# Reading a Minibinder Interface, One Substitution at a Time

The target is 2-amino-4-hydroxy-6-hydroxymethyldihydropteridine pyrophosphokinase, an enzyme of folate biosynthesis. The sequence used may be one domain of it.

Target sequence: MRCYIGVGSNLGDRQGNIEAAIQGLREAGGIEVTKVSSIYETEPVGGPQQPKYLNGVIAINTELEPRQLLLALQKIENQFGRERSVKNGPRTIDLDILMYGEEEIDEPDLKIPHPRMHEREFVLKPLRDIVQG

The binder is a minibinder of 86 residues, rich in lysine and arginine, with three helices.

Starting design: SNMTKKERRKERKRKIKKLLKKVRKVRKRLKKKLKKVKKDSKEAKRLKRQLRILDFYEEILEDLQESDDPDEVLIEMIHDYLKGYN

Folding the sequences together gives this model.
Amino acid sequence: MRCYIGVGSNLGDRQGNIEAAIQGLREAGGIEVTKVSSIYETEPVGGPQQPKYLNGVIAINTELEPRQLLLALQKIENQFGRERSVKNGPRTIDLDILMYGEEEIDEPDLKIPHPRMHEREFVLKPLRDIVQG
Amino acid sequence: SNMTKKERRKERKRKIKKLLKKVRKVRKRLKKKLKKVKKDSKEAKRLKRQLRILDFYEEILEDLQESDDPDEVLIEMIHDYLKGYN
């Protein structure tokens, strides 16, 4: 199944965090990373004043079901000691399922396609790089 | 449907053309609406954001139109977004 994953970091070694997250995807089992966009520096969306993000998009093929993929992403995020004290606050790493094939899922903790991806230039700009090659 | 690979690609190309027409039509409509609202209002800011999103989607669709094997997942994502403008 072709999927697109949003990746972001605005805490610590942002580039190193993204590179480690991509390696985590390659090692997770049932996930093949097929393409990685350029990485862009972007302003944070909403929330408190905070450092700028590095953002990208990762194209994958996966045998994992949508919820299994979500859990795999959460496992990778947890390895970075994620801080969740403030809504939209700084993130060591953030991994989002943007799309999972053509599937539509609307569950309390799993919404695919990501409901706000089309509002986010930090998703749309890297996504264009995936298309261009 | 049990379509050949060639027929699926042709269908995707037709869908991309339809989506490009819709993006351009919606952009024109939103630009007219933007001229009628108060400068720097909340509505003006919302319309400007919508126009930027449409610019990104038009660029993606133009790249997909030139692709030998355009990605159906991206086509459907843009199609679903544009349903909000019917």

How this design sat on the target was unclear: the modelling gave it no placement that could be trusted, so its starting contacts cannot be described. Structures and effects alike were computed, not measured: each effect came from comparing how a structure prediction model scored the interfaces before and after a change. Whether any of these designs binds in reality is unknown.

Each mutant below was built on the baseline, meaning the best design so far. A mutant that ranked better became the new baseline; otherwise its substitutions were dropped.

## 1. D63->R

Position 63 of the binder lies in helix 2. The substitution D63->R was expected to help, and it became part of the baseline. The old contacts of D63 were not reliably known. In the mutant, R63 packed against R128 and V131 of the target and its side chain hydrogen-bonded to the backbone of both. It also sat near the like charge of R128, an apparent cost. A likely reason for the gain is that arginine is long enough to combine packing with hydrogen bonds.

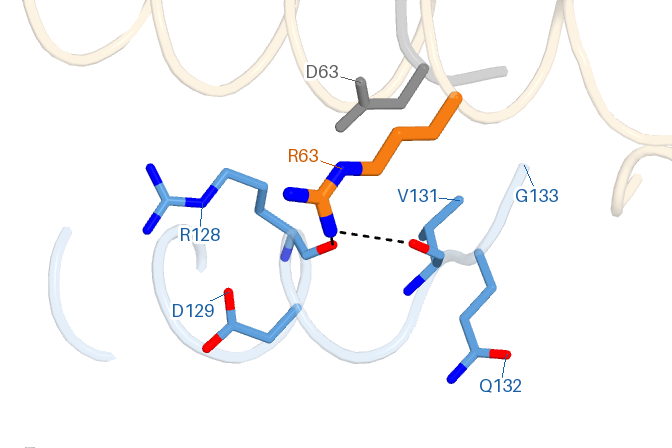
D63->R, with the old side chain in gray, the new one in orange, and target residues R128, D129, V131, Q132 and G133 in blue. These views use one predicted model apiece and draw its polar contacts as dashes; some don't hold up in repeat predictions, and the text doesn't count them.

## 2. I60->D + S67->T + D71->Q

This mutant changed I60 in helix 2 and S67 and D71 in a loop of the binder. Together the substitutions were expected to hurt badly, and the baseline stood. Before, I60 packed on target L127 and R128, S67 only grazed Q132 and G133, and D71 formed a salt bridge with R2 and a hydrogen bond to Y4. Afterwards the binder had no dependable placement. Losing a greasy side chain at 60 and a negative charge at 71 may both have mattered, but this mutant cannot separate them.

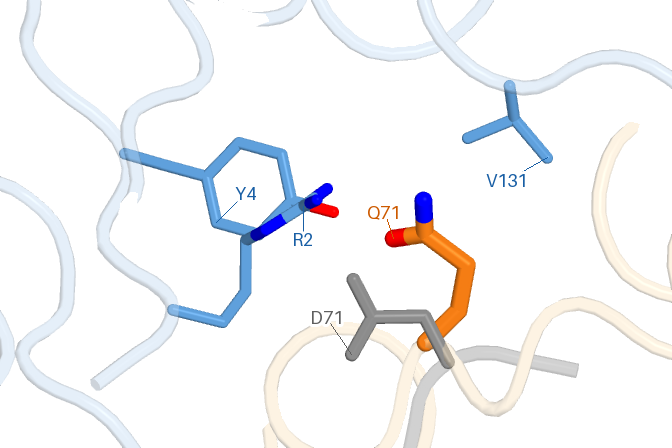
D71->Q, laid onto the earlier design's pose, with target residues R2, Y4 and V131.

## 3. R49->Q

Position 49 is near the start of helix 2. The substitution R49->Q was expected to help and was carried forward. R49 had made only glancing contact with the target's E119 and E121. The side chain of Q49 instead hydrogen-bonded to the backbone of E119. That defined polar contact may explain the gain, although losing an arginine beside two glutamates might have seemed a poor trade on charge alone.

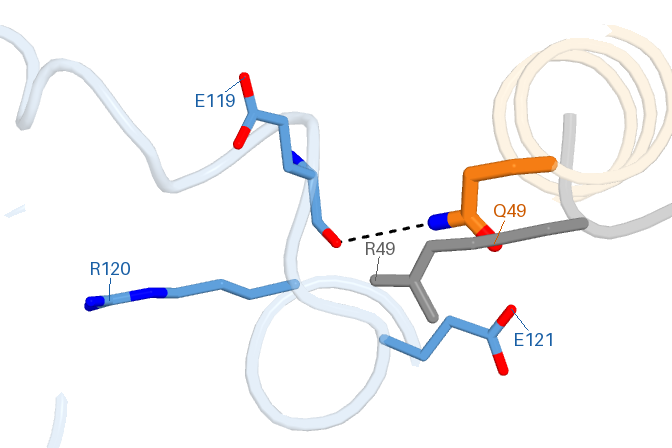
R49->Q, with target residues E119, R120 and E121.

## 4. R63->V + E72->D + V73->L

Here one substitution fell in helix 2 and two near the start of helix 3. The mutant was expected to hurt badly, so the baseline kept R63, E72 and V73. V63 packed on V131 and Q132 of the target but lost arginine's hydrogen bond to the backbone of R128. D72 stayed near the like charge of E102, just as E72 had. V73 had packed on R2, Y4, M99 and G101; L73 lost R2 and Y4 and touched E102. Elsewhere, Q49 lost its hydrogen bond to E119. The extra size of leucine may have fitted poorly, but three changes arrived together and none can be singled out.

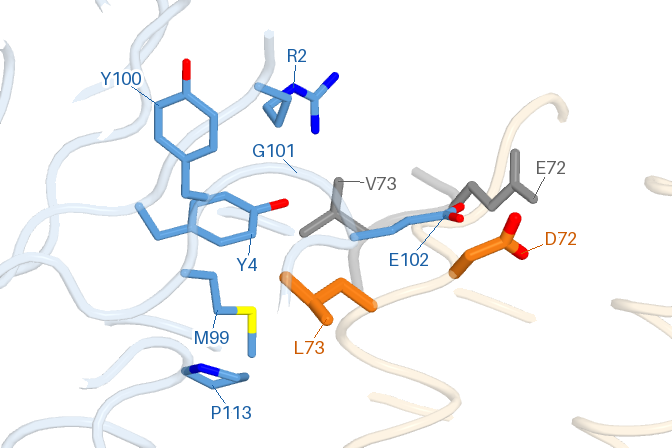
V73->L and E72->D, with target residues R2, Y4, M99, Y100, G101, E102 and P113.

## 5. I60->Q

This mutant changed I60 in helix 2 by itself. The substitution was expected to hurt, and it was not kept. I60 had packed on L127 and R128 of the target. Q60 made only slight contact with L124, and the whole binder took up a different pose. The likely reason is polarity: glutamine is a weaker partner than isoleucine for a surface containing leucines.

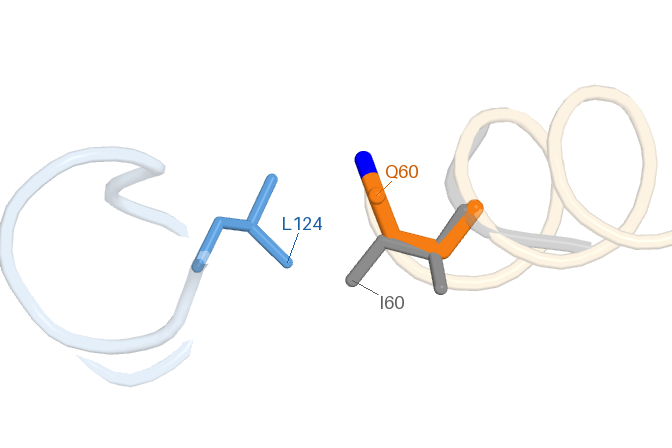
I60->Q, with the old binder laid onto the new pose and target residue L124.

## 6. R63->L

Position 63 was tested again, this time alone and with leucine. The substitution was expected to hurt, leaving R63 in the baseline. L63 packed on V131 and Q132 of the target, but the side-chain hydrogen bond to the backbone of R128 was gone. The pose shifted, and two other contacts disappeared: Q49's hydrogen bond to E119 and I60's packing on L127. Leucine cannot hydrogen-bond through its side chain, which may be part of the cost.

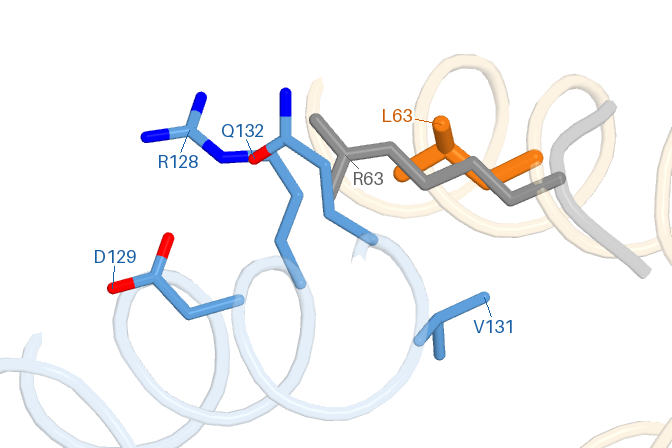
R63->L, with target residues R128, D129, V131 and Q132.

## 7. M77->I

M77 sits midway along helix 3. Replacing it with isoleucine was expected to hurt badly, and M77 stayed. The methionine had packed on the target's M99, M117 and H118; with I77, no trustworthy placement remained. Both side chains are hydrophobic, so greasiness alone does not explain the result. Isoleucine's shorter reach is a plausible reason.

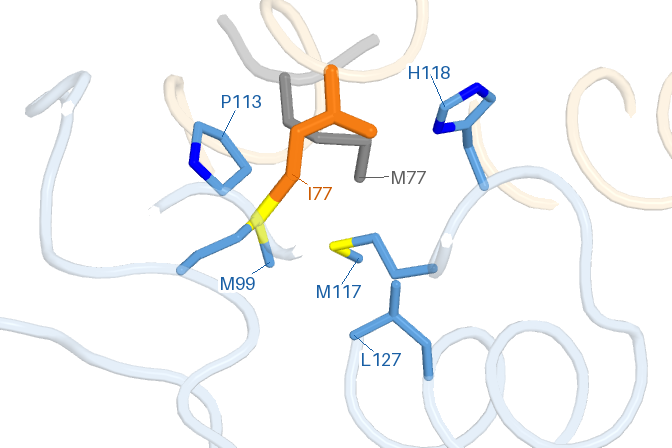
M77->I, with target residues M99, P113, M117, H118 and L127.

## 8. I53->F + V73->I

This mutant enlarged one side chain in helix 2 and one in helix 3. The pair was expected to hurt badly, and neither was adopted. I53 had packed on the target's H118 and L124, and V73 on R2, Y4, M99 and G101. The mutant had no reliable pose, so its new contacts cannot be read. Added bulk is a reasonable suspect, but the result does not say at which position.

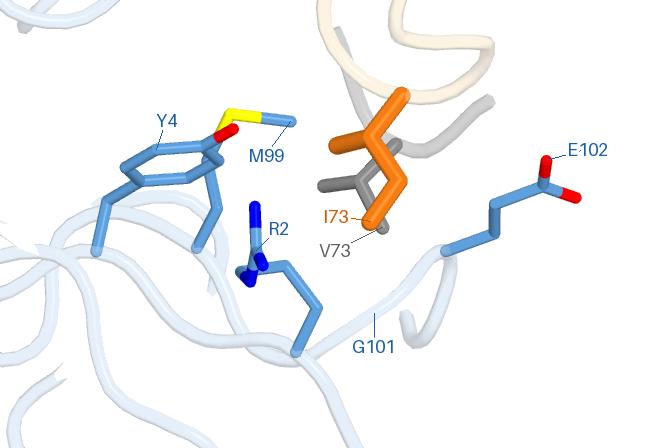
V73->I, with target residues R2, Y4, M99, G101 and E102.

## 9. L74->A

L74 is the neighbor of V73 in helix 3. Trimming it to alanine was expected to hurt badly, so the leucine remained. L74 had packed on Y4, M99 and L127 of the target; the mutant lost any dependable placement. Alanine is hydrophobic but small, and probably left too little side chain to fill the space.

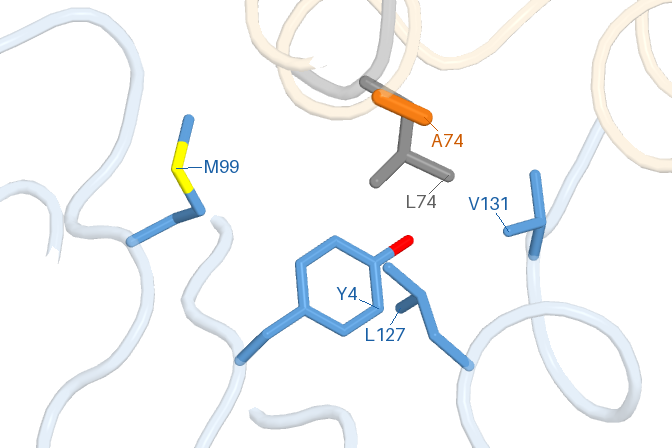
L74->A, with target residues Y4, M99, L127 and V131.

## 10. L74->I + E76->F

Both substitutions were in helix 3. Together they were expected to help, and both entered the baseline. I74 kept its packing on the target's Y4 and L127, gave up M99 and gained V131. F76 packed on E102, as E76 had, and also on E104. Removing a negative charge beside two glutamates may have contributed, though the pair cannot be split. The gain came despite the loss of Q49's hydrogen bond to E119 and I60's packing on L127.

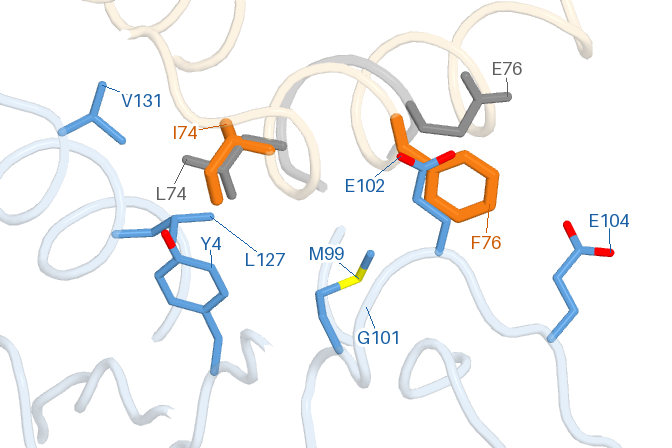
L74->I and E76->F, with target residues Y4, M99, G101, E102, E104, L127 and V131.

## 11. M77->F

Position 77 returned, now with an aromatic ring. The substitution was expected to make no real difference, and the baseline kept M77. F77 held M99, M117 and H118 of the target and added P113 and L127, while its backbone hydrogen-bonded to H118. D80 of the binder also gained a hydrogen bond to H118, but I53 lost its packing on H118 and I60 its packing on V131. Phenylalanine is large enough to replace methionine here; gains and losses may have roughly cancelled.

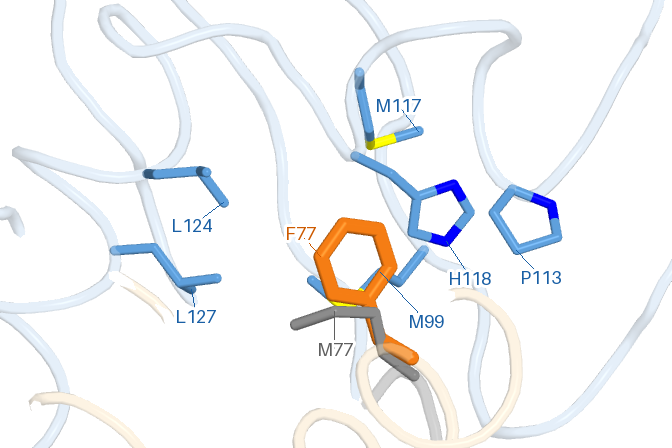
M77->F, with target residues M99, P113, M117, H118, L124 and L127.

## 12. S67->M

S67 lies in the loop between helices 2 and 3. Its replacement by methionine was expected to leave the design about even, and it was not carried forward. S67 had brushed G133 of the target, whereas M67 packed on it. Q49 regained its hydrogen bond to the backbone of E119, but R63 lost a salt bridge with D129 that it had formed in this baseline. The extra packing brought no clear benefit.

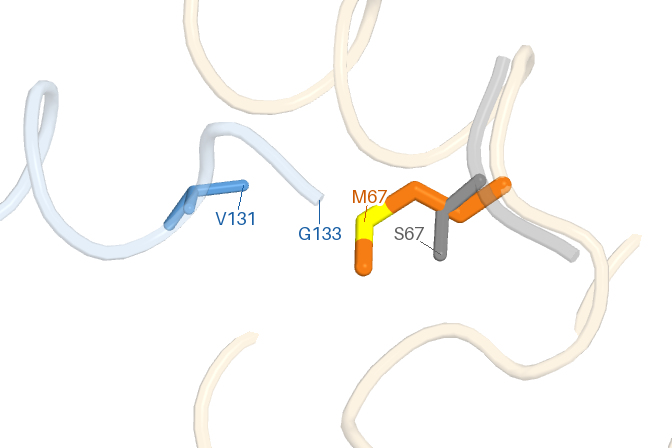
S67->M, with target residues V131 and G133.

## 13. R63->K

This substitution kept the positive charge at position 63 in helix 2. It was expected to change little, and R63 stayed in the baseline. K63 preserved the side-chain hydrogen bond to the backbone of target R128 and the packing on V131. It lost the packing on R128 and the salt bridge with D129. The two side chains share charge and length, which may be why the exchange was tolerated.

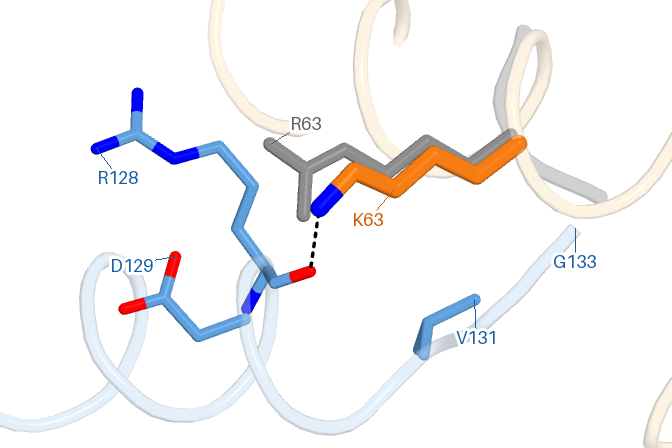
R63->K, with target residues R128, D129, V131 and G133.

## 14. Y81->W

Y81 is in the later part of helix 3. Changing it to tryptophan was expected to be neutral, and the tyrosine was retained. Both residues packed on H118 of the target. Each offers a large aromatic surface, which fits the lack of any clear effect.

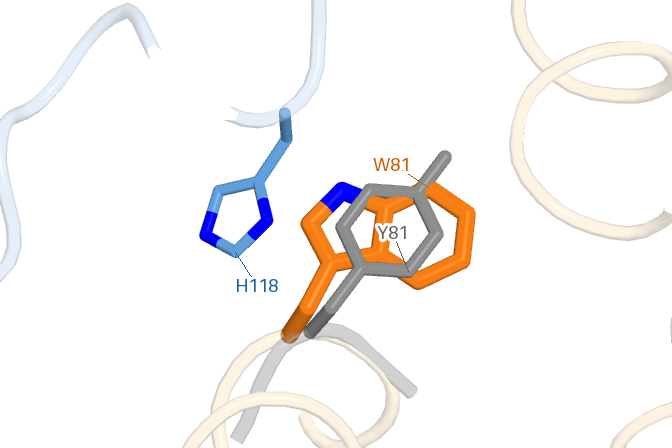
Y81->W, with target residue H118.

## 15. V73->Y

V73, early in helix 3, was replaced on its own by tyrosine. The substitution was expected to hurt badly and was dropped. V73 had touched R2, Y4, M99 and G101 of the target; Y73 packed only on E102. Nearby, F76 lost its own packing on E102, while R52 gained contact with E121. Tyrosine was probably too large for the space valine had filled.

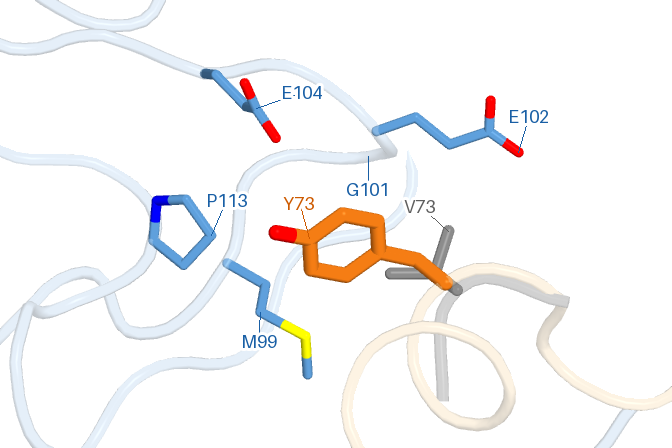
V73->Y, with the old binder laid onto the new pose and target residues M99, G101, E102, E104 and P113.

## 16. Y57->M + R63->L + D71->F

Two of these substitutions were in helix 2 and one in the loop before helix 3. The mutant was expected to hurt badly, and the baseline was unchanged. Y57 had hydrogen-bonded to target H118 and packed on H118 and L124. R63 had bonded to the backbone of R128 and paired with D129, and D71 had a salt bridge with R2 and a hydrogen bond to Y4. No reliable pose survived. Several polar contacts were put at risk at once, so the damage cannot be assigned to one of them.

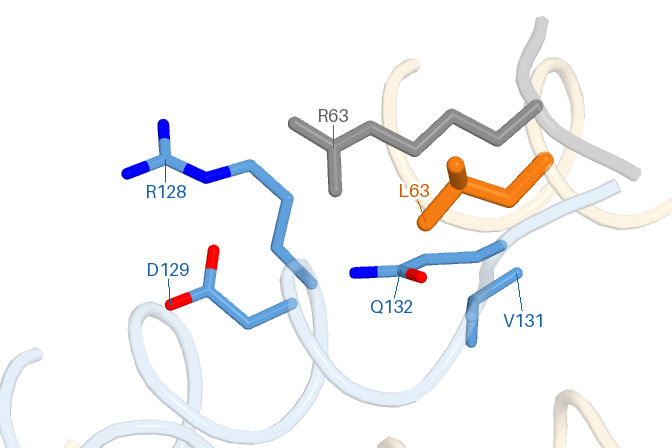
R63->L, laid onto the earlier design's pose, with target residues R128, D129, V131 and Q132.

## 17. R63->L

The same leucine was then tested alone in the current baseline. This time it was expected to make hardly any difference, and R63 was kept. L63 packed on V131 and Q132 of the target, in place of arginine's contacts with R128, V131 and D129. M77 exchanged its packing on H118 for packing on L127. Why leucine cost less here than in the earlier baseline is not clear from the contacts.

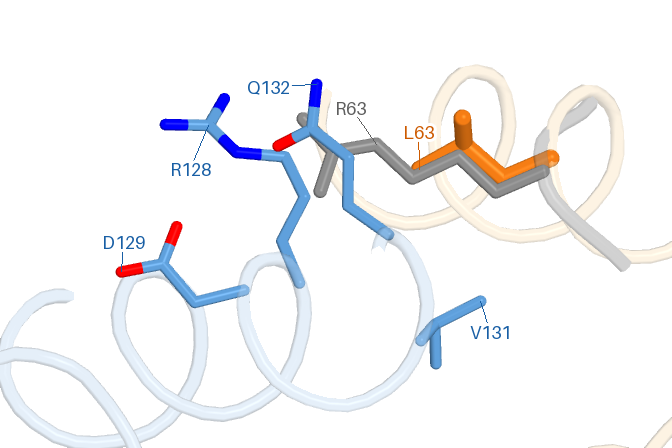
R63->L in the later baseline, with target residues R128, D129, V131 and Q132.

## 18. F56->L + M77->F + D80->S

One substitution was in helix 2 and two were in helix 3. Together they were expected to help, and all three joined the baseline. L56 kept the packing on target E121, L124 and K125 but lost R128. F77 packed on M99, P113, H118 and L127, with a backbone hydrogen bond to H118. D80 had faced the like charge of E104; S80 only skimmed E104 and H118. Relief of that repulsion may have helped. M77->F had been neutral alone, so the gain probably needed at least one of the other changes.

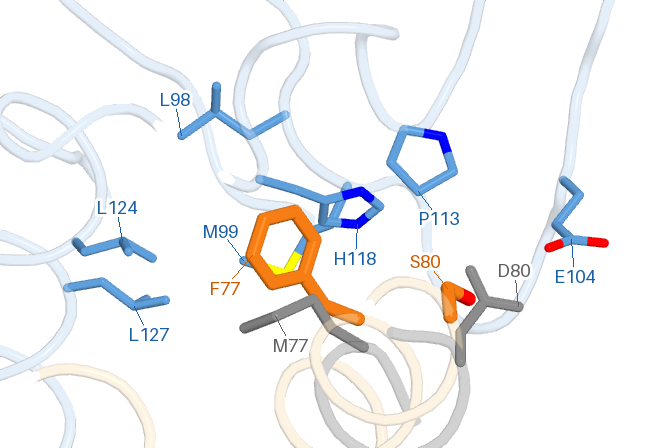
M77->F and D80->S, with target residues L98, M99, E104, P113, H118, L124 and L127.

## 19. Y85->F

Y85 is next to the binder's final residue. Its substitution by phenylalanine was expected to have no real effect, and Y85 remained. Neither side chain held a steady contact with the target, so removing the hydroxyl group changed nothing visible at the interface.

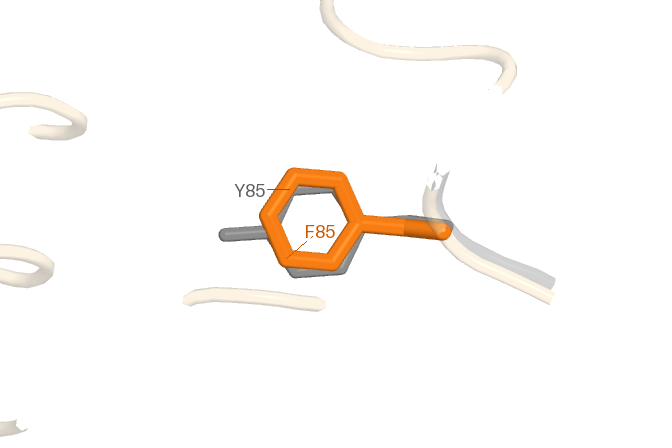
Y85->F, with no target residue close enough to be drawn.

## The final design

The best design combined D63->R, R49->Q, L74->I, E76->F, F56->L, M77->F and D80->S. It ranked far better than the start, and its modelled pose was confident.

Final design: SNMTKKERRKERKRKIKKLLKKVRKVRKRLKKKLKKVKKDSKEAKRLKQQLRILDLYEEILERLQESDDPDEVIIFFIHSYLKGYN

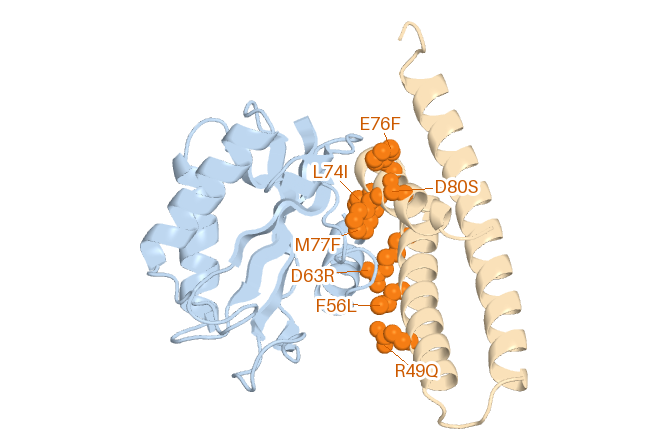
The whole final complex, with the target in pale blue, the binder in pale orange, and the side chains that differ from the start as orange spheres.

## What this target wants from a binder

The predictions favor a binder that lays helices 2 and 3 against the target, with a hydrophobic core and charged or polar contacts around it. In helix 2, I53, L56, Y57 and I60 of the binder meet the target's L124 and its neighbors. Position 60 should stay hydrophobic: glutamine alone was expected to hurt.

In helix 3, size matters position by position. Position 73 favors valine: tyrosine alone was expected to hurt badly, and leucine and isoleucine appeared only in mutants that fared badly. Position 74 wants a medium-sized aliphatic side chain, since alanine was too little while isoleucine was part of a gain. Position 77 accepts methionine or phenylalanine, but not isoleucine.

Charge should match its surroundings. D71 pairs with target R2 and is best kept, though its replacements were tested only alongside other changes. Near E102 and E104, the predictions lean against extra acids: both gains that removed one, at 76 and 80, came in combinations. K83, which pairs with E104 in the final model, fits the same pattern but was never varied.

Position 63 favors arginine over the original aspartate. Lysine looked equivalent, and leucine's cost depended on the rest of the design. Q49 helped when introduced, but its hydrogen bond was absent from later, better baselines, so that bond does not seem essential. Positions 67, 81 and 85 tolerated the single substitutions tried, making them less promising places to seek large gains.